The target is an archaeal type II toxin-antitoxin system mRNA interferase toxin of the RelE/StbE family.

Target sequence: MKQNKPPLEPYFFEIKSDLEKKLIKLKKRDPLLFTRVKKKISEIIVNPTHYKPLKHGLKSIRRVHLDPYVLTFILHEDEQLVEFLDFDHHDKIYL

Starting minibinder: MLSNEEIVERIIAAIRRVERDGTDESRAAAEELFRAVAEEMRDASSRDGRRIRSLAEQSVRLLFLDGADLDLAEAQAEKILRVIRR

The two are predicted to dock like this:
């Protein structure tokens, strides 16, 4: 059942410069995949706590699969900020 | 002498103009504004100022993505505006 909920306010977001470069190239190379990434970013910033962290070192990086690719981000709860780090094939993402 | 609130309001207006008109002219005007804001806020030290700089910098790149990207920039701008107005 679809209900009208109060809209969740999106978190602030930032995209690391390396990821921005990848996204610009991705739009040209594979616009359908680019559209999927954009939709996922929209979903993440509305409810980023939905995605489980993988604890590693000092920061909890969260991974979201767009098989065979992975989008990674860090959530800064105190600033209501989602920091998007990388998007690449799961074989190339190192945490 | 524009305040942070006035700057964000101009960014929102430019985004909405692009969404409404969808022309190369509206996109060029928005890009010019975003680049000017990013440059003016280059040395911003406050949290709000840094967010505005980041919004402007990312909006330049997002502007050339599909229209859904402008939705992300608008949502972020509206969030910044609400925080400023608290």
């Amino acid at each position: 059942m679809k209900q009208n909920k109060p809209p969740l306010e999106p978190y602030f977001f930032e995209i690391k410069s390396d990821l921005e470069k990848k996204l610009i190239k991705l739009k040209k190379r594979d616009p359908l995949l680019f559209t999927r990434v954009k939709k996922k970013i929209s979903e993440i910033i509305v409810n980023p706590t939905h995605y489980k962290p993988l604890k590693h070192g000092l920061k909890s990086i969260r991974r979201v699969h767009l098989d065979p690719y992975v989008l990674t981000f860090i959530l800064h709860e105190d600033e209501q900020l989602v920091e998007f780090l990388d998007f690449d094939h799961h074989d190339k993402i190192y945490l | 002498m524009l305040s942070n609130e006035e700057i964000v309001e101009r960014i929102i207006a430019a985004i909405r103009r692009v969404e409404r008109d969808g022309t190369d002219e509206s996109r060029a005007a928005a890009e010019e504004l975003f680049r000017a804001v990013a440059e003016e806020m280059r040395d911003a030290s406050s949290r709000d100022g840094r967010r505005i700089r980041s919004l402007a910098e990312q909006s330049v790149r997002l502007l050339f993505l599909d229209g859904a990207d402008l939705d992300l920039a608008e949502a972020q701008a509206e969030k910044i505006l609400r925080v400023i107005r608290r």

All structures and outcomes here are computed, with each effect judged by comparing predicted interfaces rather than by experiment.

## Positions 58, 61 and 62

What happens when the binder takes Q to I at position 58, R to V at 61 and L to W at 62?

Predicted affinity is higher, and this variant becomes the parent for further swaps. L62 only grazes the target's F13, whereas the larger W62 rests against its F34 and K38. That may outweigh losing a hydrogen bond from position 58 to the target's I15 backbone and a salt bridge from 61 to its E20, though no swap is isolated.

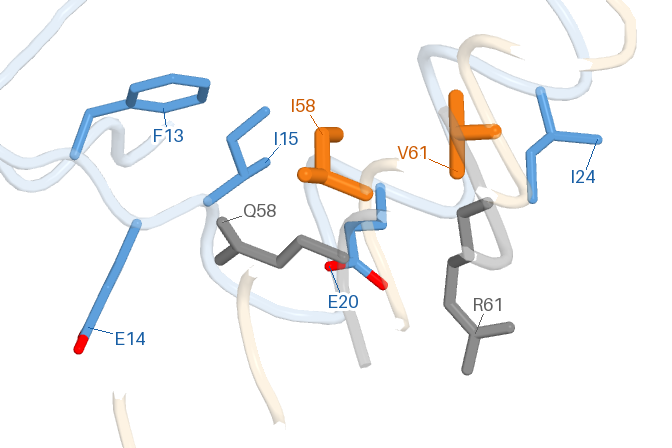
Q to I at 58 and R to V at 61 near target I15 and E20, with old side chains gray, new ones orange and target residues blue. The close-ups each come from a single predicted structure, whose polar contacts are dashed; some don't hold up in repeat predictions, and the text doesn't count them.

## Position 79

How does K to Y at position 79 fare?

It is predicted to bind far worse. The parent's lysine pairs with the target's E9, lies along Y11 and F12, and hydrogen-bonds to Q80. Tyrosine lacks the positive charge, but the variant has no reliable placement to show what else changes.

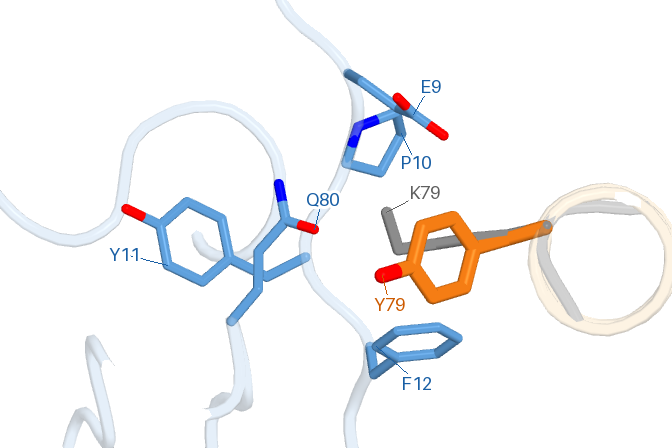
K to Y at 79, overlaid on the parent's pose, near target E9, Y11 and F12.

## Position 82

Does R to K at position 82 matter?

Predicted affinity is about the same, so the parent stays. Both side chains form a salt bridge with target E9, suggesting that either positive residue serves.

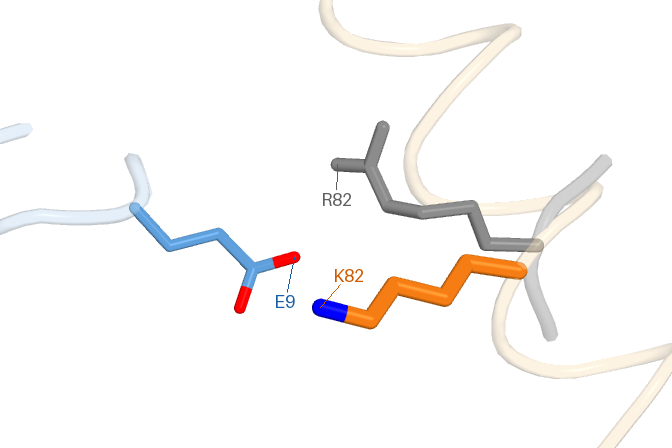
R to K at 82 beside target E9.

## Positions 76 and 82

What about Q to W at position 76 with R to Y at 82?

Predicted affinity is far lower, and the binder's position becomes uncertain. In the parent, Q76 hydrogen-bonds to the target backbone at Y11 and F13, while R82 pairs with target E9. Disturbing both polar anchors may be the cause.

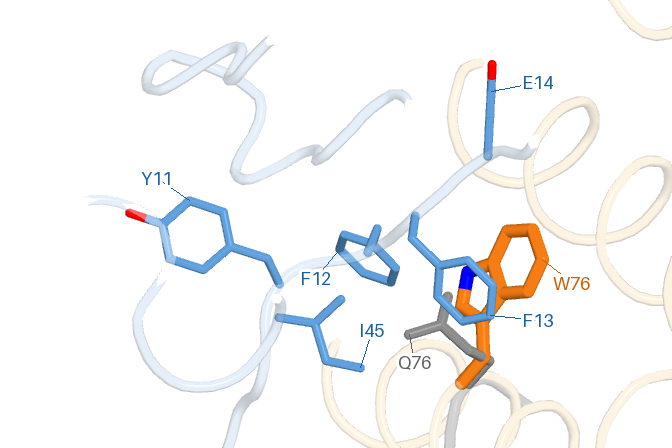
Q to W at 76 near target Y11, F12 and F13.

## Positions 51 and 62

What follows from R to F at position 51 and W to K at 62?

The variant is predicted to bind far worse, with no trustworthy pose. The parent's R51 leans on target F12, and its W62 on target F34 and K38. A lysine near K38 could be repelled, but either swap may be responsible.

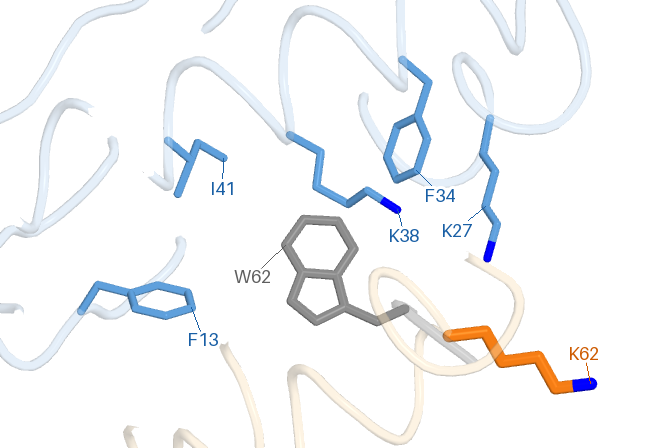
W to K at 62 near target F34 and K38.

## Positions 76 and 79

How do Q to V at position 76 and K to T at 79 compare with the parent?

They lower predicted affinity. Both shorter side chains still touch target F12, but the hydrogen bonds to its Y11, F13 and Q80 vanish, along with a salt bridge to E9. Packing alone seems a poor substitute here.

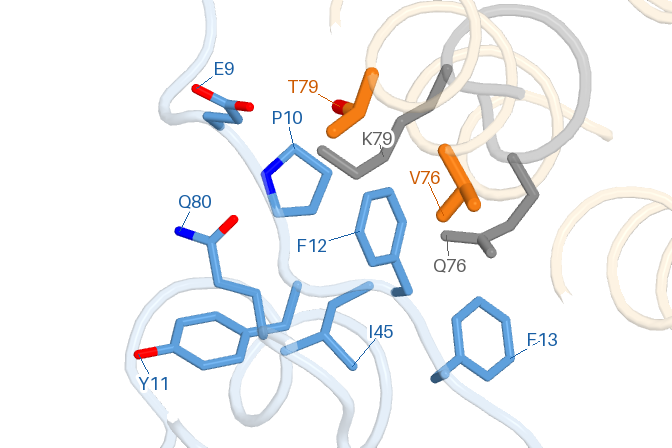
Q to V at 76 and K to T at 79 near target E9, F12 and F13.

## Position 76

What does Q to W at position 76 do alone?

The variant is predicted to bind worse. Tryptophan keeps contact with target F12 and F13 but loses glutamine's hydrogen bonds to the backbone. This strand appears to suit an amide, which can both donate and accept such bonds.

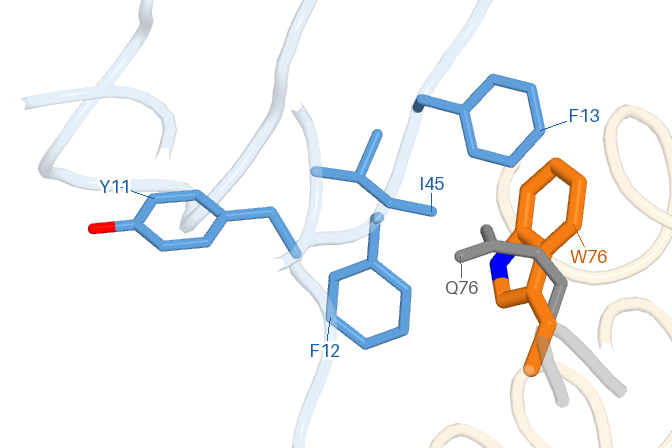
Q to W at 76 beside target F12 and F13.

## Another pair at 76 and 79

And Q to L at position 76 with K to V at 79?

Predicted affinity is far lower. Neither hydrocarbon side chain can make the parent's polar bonds to the target. Without a dependable pose, it is unclear why this pair costs more than valine and threonine.

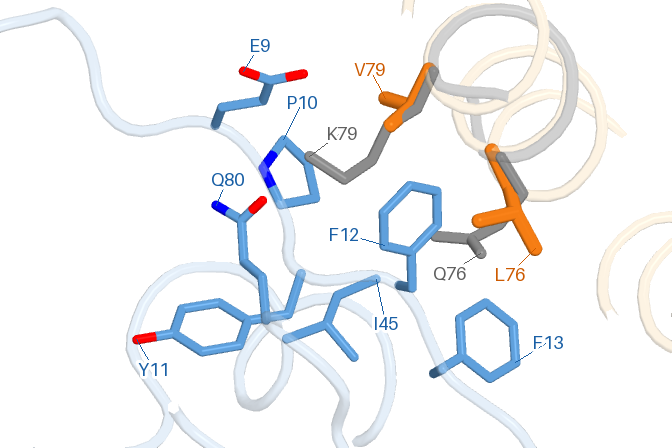
Q to L at 76 and K to V at 79, overlaid on the parent's pose, near target E9 through F13.

## Positions 65 and 79

What comes of L to I at position 65 with K to V at 79?

This variant is predicted to bind worse. I65 gains the target's L23 and I24 while leaving K38. V79 still touches target E9 but cannot form a salt bridge with it, which may outweigh any benefit at 65.

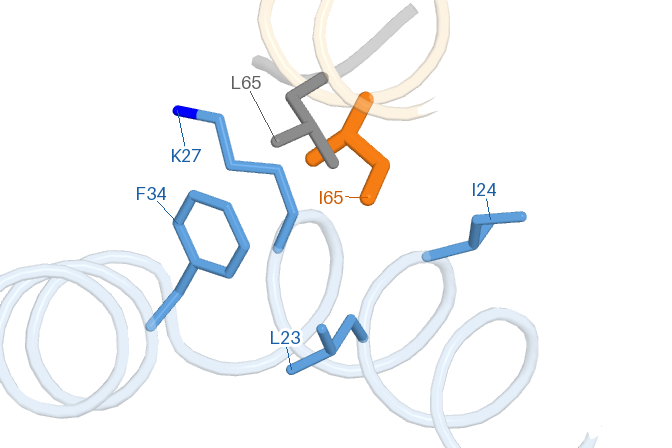
L to I at 65 near target L23, I24 and F34, with the parent overlaid on the new pose.

## Position 70

What is the effect of L to P at position 70?

Predicted affinity is lower, although the leucine only brushes target K38. Proline makes no lasting contact, and backbone hydrogen bonds are lost between binder D69 and target K38, and between binder Q76 and target F13. Its rigid ring may shift the binder's fourth helix.

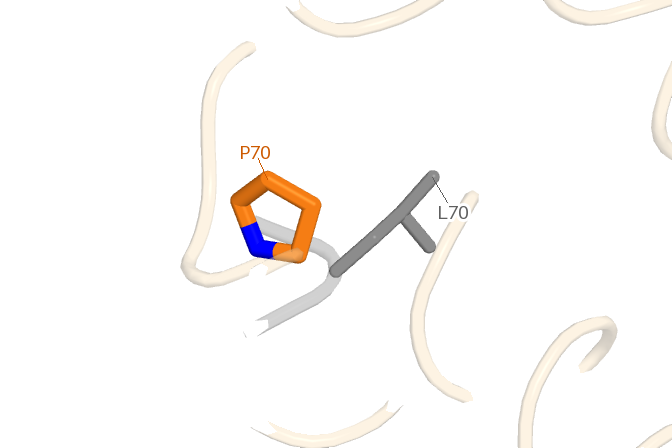
L to P at 70, with no target residue near enough to draw.

## Positions 58 and 65

How does I to Q at position 58 combine with L to I at 65?

The pair is predicted to bind better and is carried forward. Q58 hydrogen-bonds to the target's strand backbone at F13 and I15, which an isoleucine side chain cannot do. I65 trades the target's K27 and K38 for its hydrophobic L23 and I24, while binder D66 pairs with both lysines. Either swap could supply the gain.

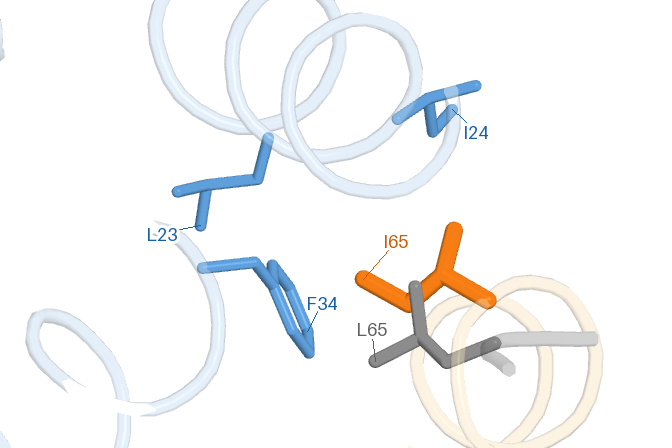
L to I at 65 beside target L23, I24 and F34, with the previous parent overlaid on the new pose.

## Positions 51, 58 and 80

What about R to I at position 51, Q to L at 58 and I to F at 80?

Together they make predicted affinity far lower. Binder positions 51 and 80 still meet target F12, but L58 loses the hydrogen bonds to the F13 and I15 backbone. That is a plausible cause, though not an isolated one.

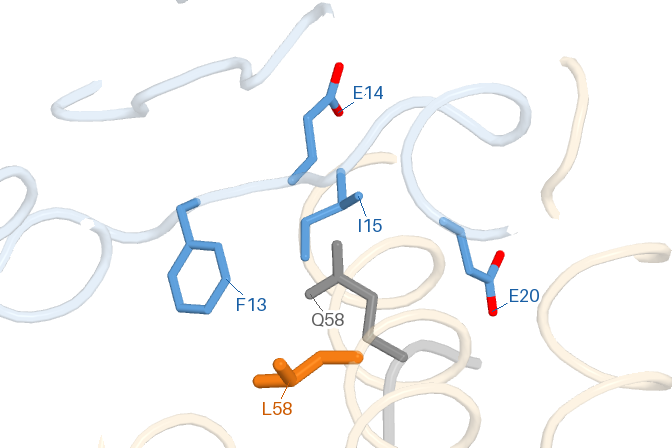
Q to L at 58 near target F13, E14 and I15.

## Positions 58 and 66

How does the binder respond to Q to H at position 58 and D to H at 66?

It is predicted to bind far worse. H58 keeps the backbone bond to target I15 and exchanges the one to F13 for a bond to E20. Mostly neutral H66 loses the salt bridges to target K27 and K38, perhaps the greater cost.

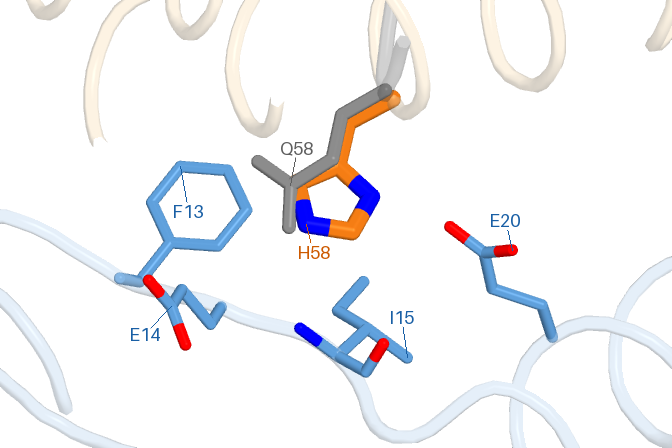
Q to H at 58 near target F13, I15 and E20.

## Position 61

What does V to R at position 61 do?

Predicted affinity is lower. Arginine adds a salt bridge to target E20, which valine simply touches, but binder F64 loses contact with target I24. A new charge pair evidently need not repay disturbed packing nearby.

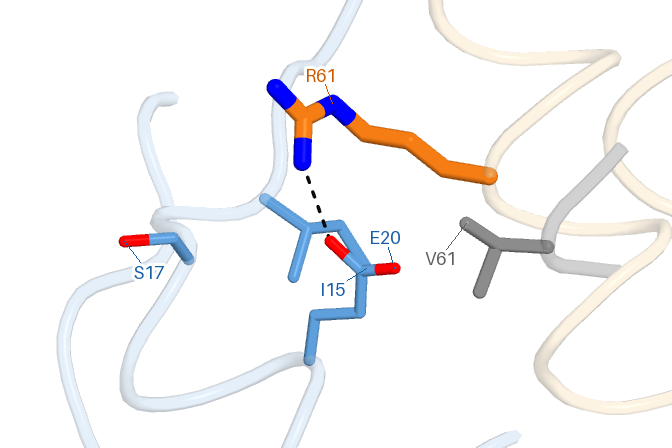
V to R at 61 near target I15, S17 and E20.

## Position 64

And F to R at position 64?

Predicted affinity is higher, making this the parent. Position 64 exchanges packing against target I24 for a salt bridge with E20. Binder R50, V61 and W62 also gain contacts with target E79, I15 and F13, respectively. These gains apparently outweigh losses that include binder Q58's bond to the F13 backbone.

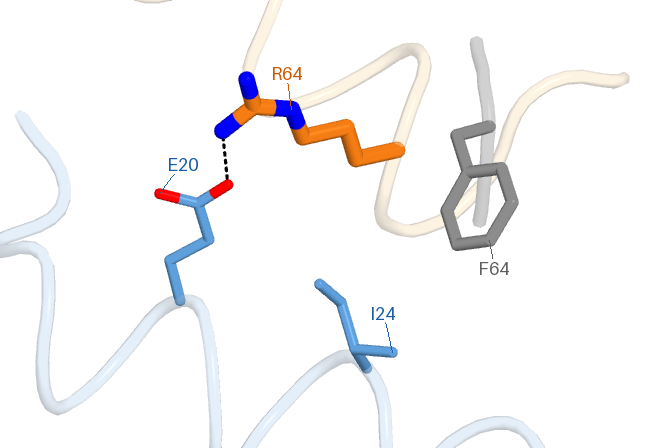
F to R at 64 near target E20 and I24.

## Positions 61 and 75

What happens with V to R at position 61 and A to E at 75?

The variant is predicted to bind better, and both swaps are kept. R61 retains valine's contacts with target I15 and E20, adding S17 and a salt bridge to E20. Neither residue at 75 steadily touches the target, so contacts cannot explain its part. Arginine may fare differently now because there is no F64 packing to lose, or E75 may help indirectly.

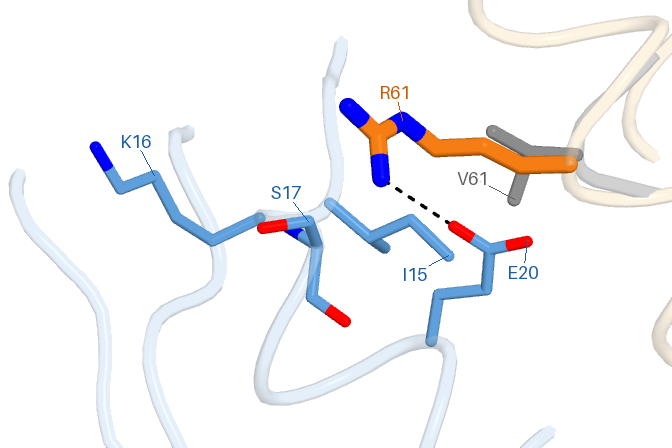
V to R at 61 beside target I15, K16, S17 and E20.

## Positions 51, 62 and 64

How do R to K at position 51, W to I at 62 and R to K at 64 fare?

Predicted affinity is lower. The lysines preserve the contact with target F12 and the salt bridge to E20. I62 keeps target F13 but loses I15 and K38, so its smaller size is the likeliest explanation.

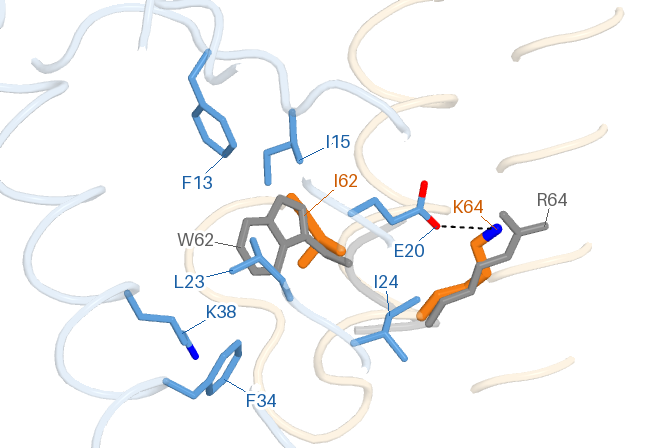
W to I at 62 and R to K at 64 near target F13, I15, E20 and K38.

## Positions 51, 54 and 62

What results from R to L at position 51, S to N at 54 and W to M at 62?

The combination is predicted to bind worse. L51 still meets target F12, but N54 loses serine's hydrogen bond to target E14, and M62 misses target I15 and K38. Both losses may contribute.

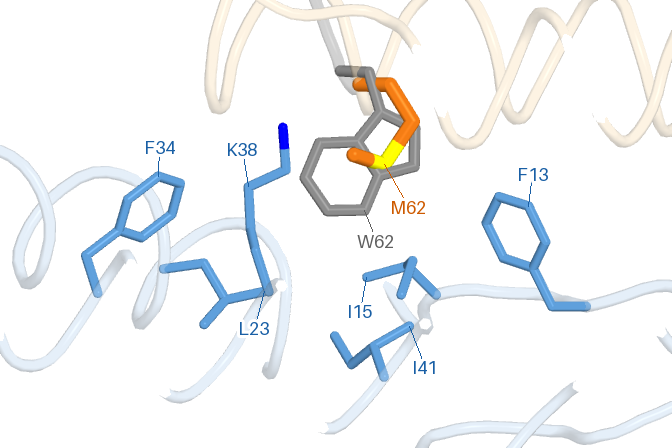
W to M at 62 near target F13, I15 and K38.

## The resulting design

Which variant ranks highest?

It is the one that adds R61 and E75, and it is predicted to bind far better than the start. Its net swaps are L to W at position 62, F to R at 64, L to I at 65 and A to E at 75.

Final sequence: MLSNEEIVERIIAAIRRVERDGTDESRAAAEELFRAVAEEMRDASSRDGRRIRSLAEQSVRWLRIDGADLDLAEEQAEKILRVIRR

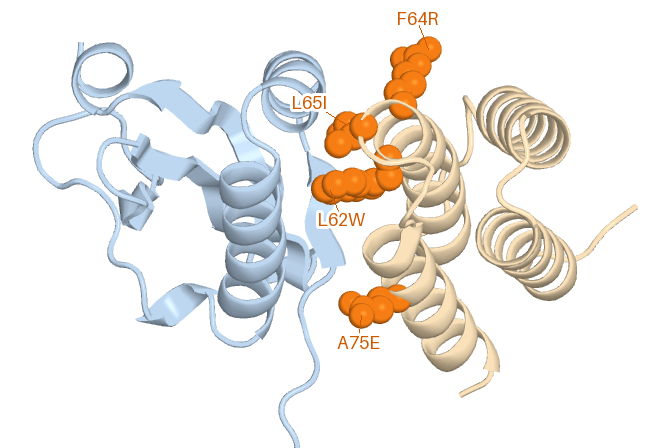
The final complex, with the target pale blue, the binder pale orange and side chains that differ from the start as orange spheres.

What does this target want from a binder?

The predictions favor glutamines at binder positions 58 and 76 to hydrogen-bond with the target's strand backbone, a large aromatic at 62 against its F13, I15 and K38, and isoleucine at 65 against its L23, I24 and F34. They also favor complementary charges: R64 facing target E20, joined by R61 when E75 is present, K79 and either R or K at 82 facing target E9, and D66 facing target K27 and K38.

Several of these preferences rest on combined swaps. With that caution, the predictions argue against hydrophobic replacements at 58, 76 and 79, a smaller residue at 62, loss of the negative charge at 66, and proline at 70.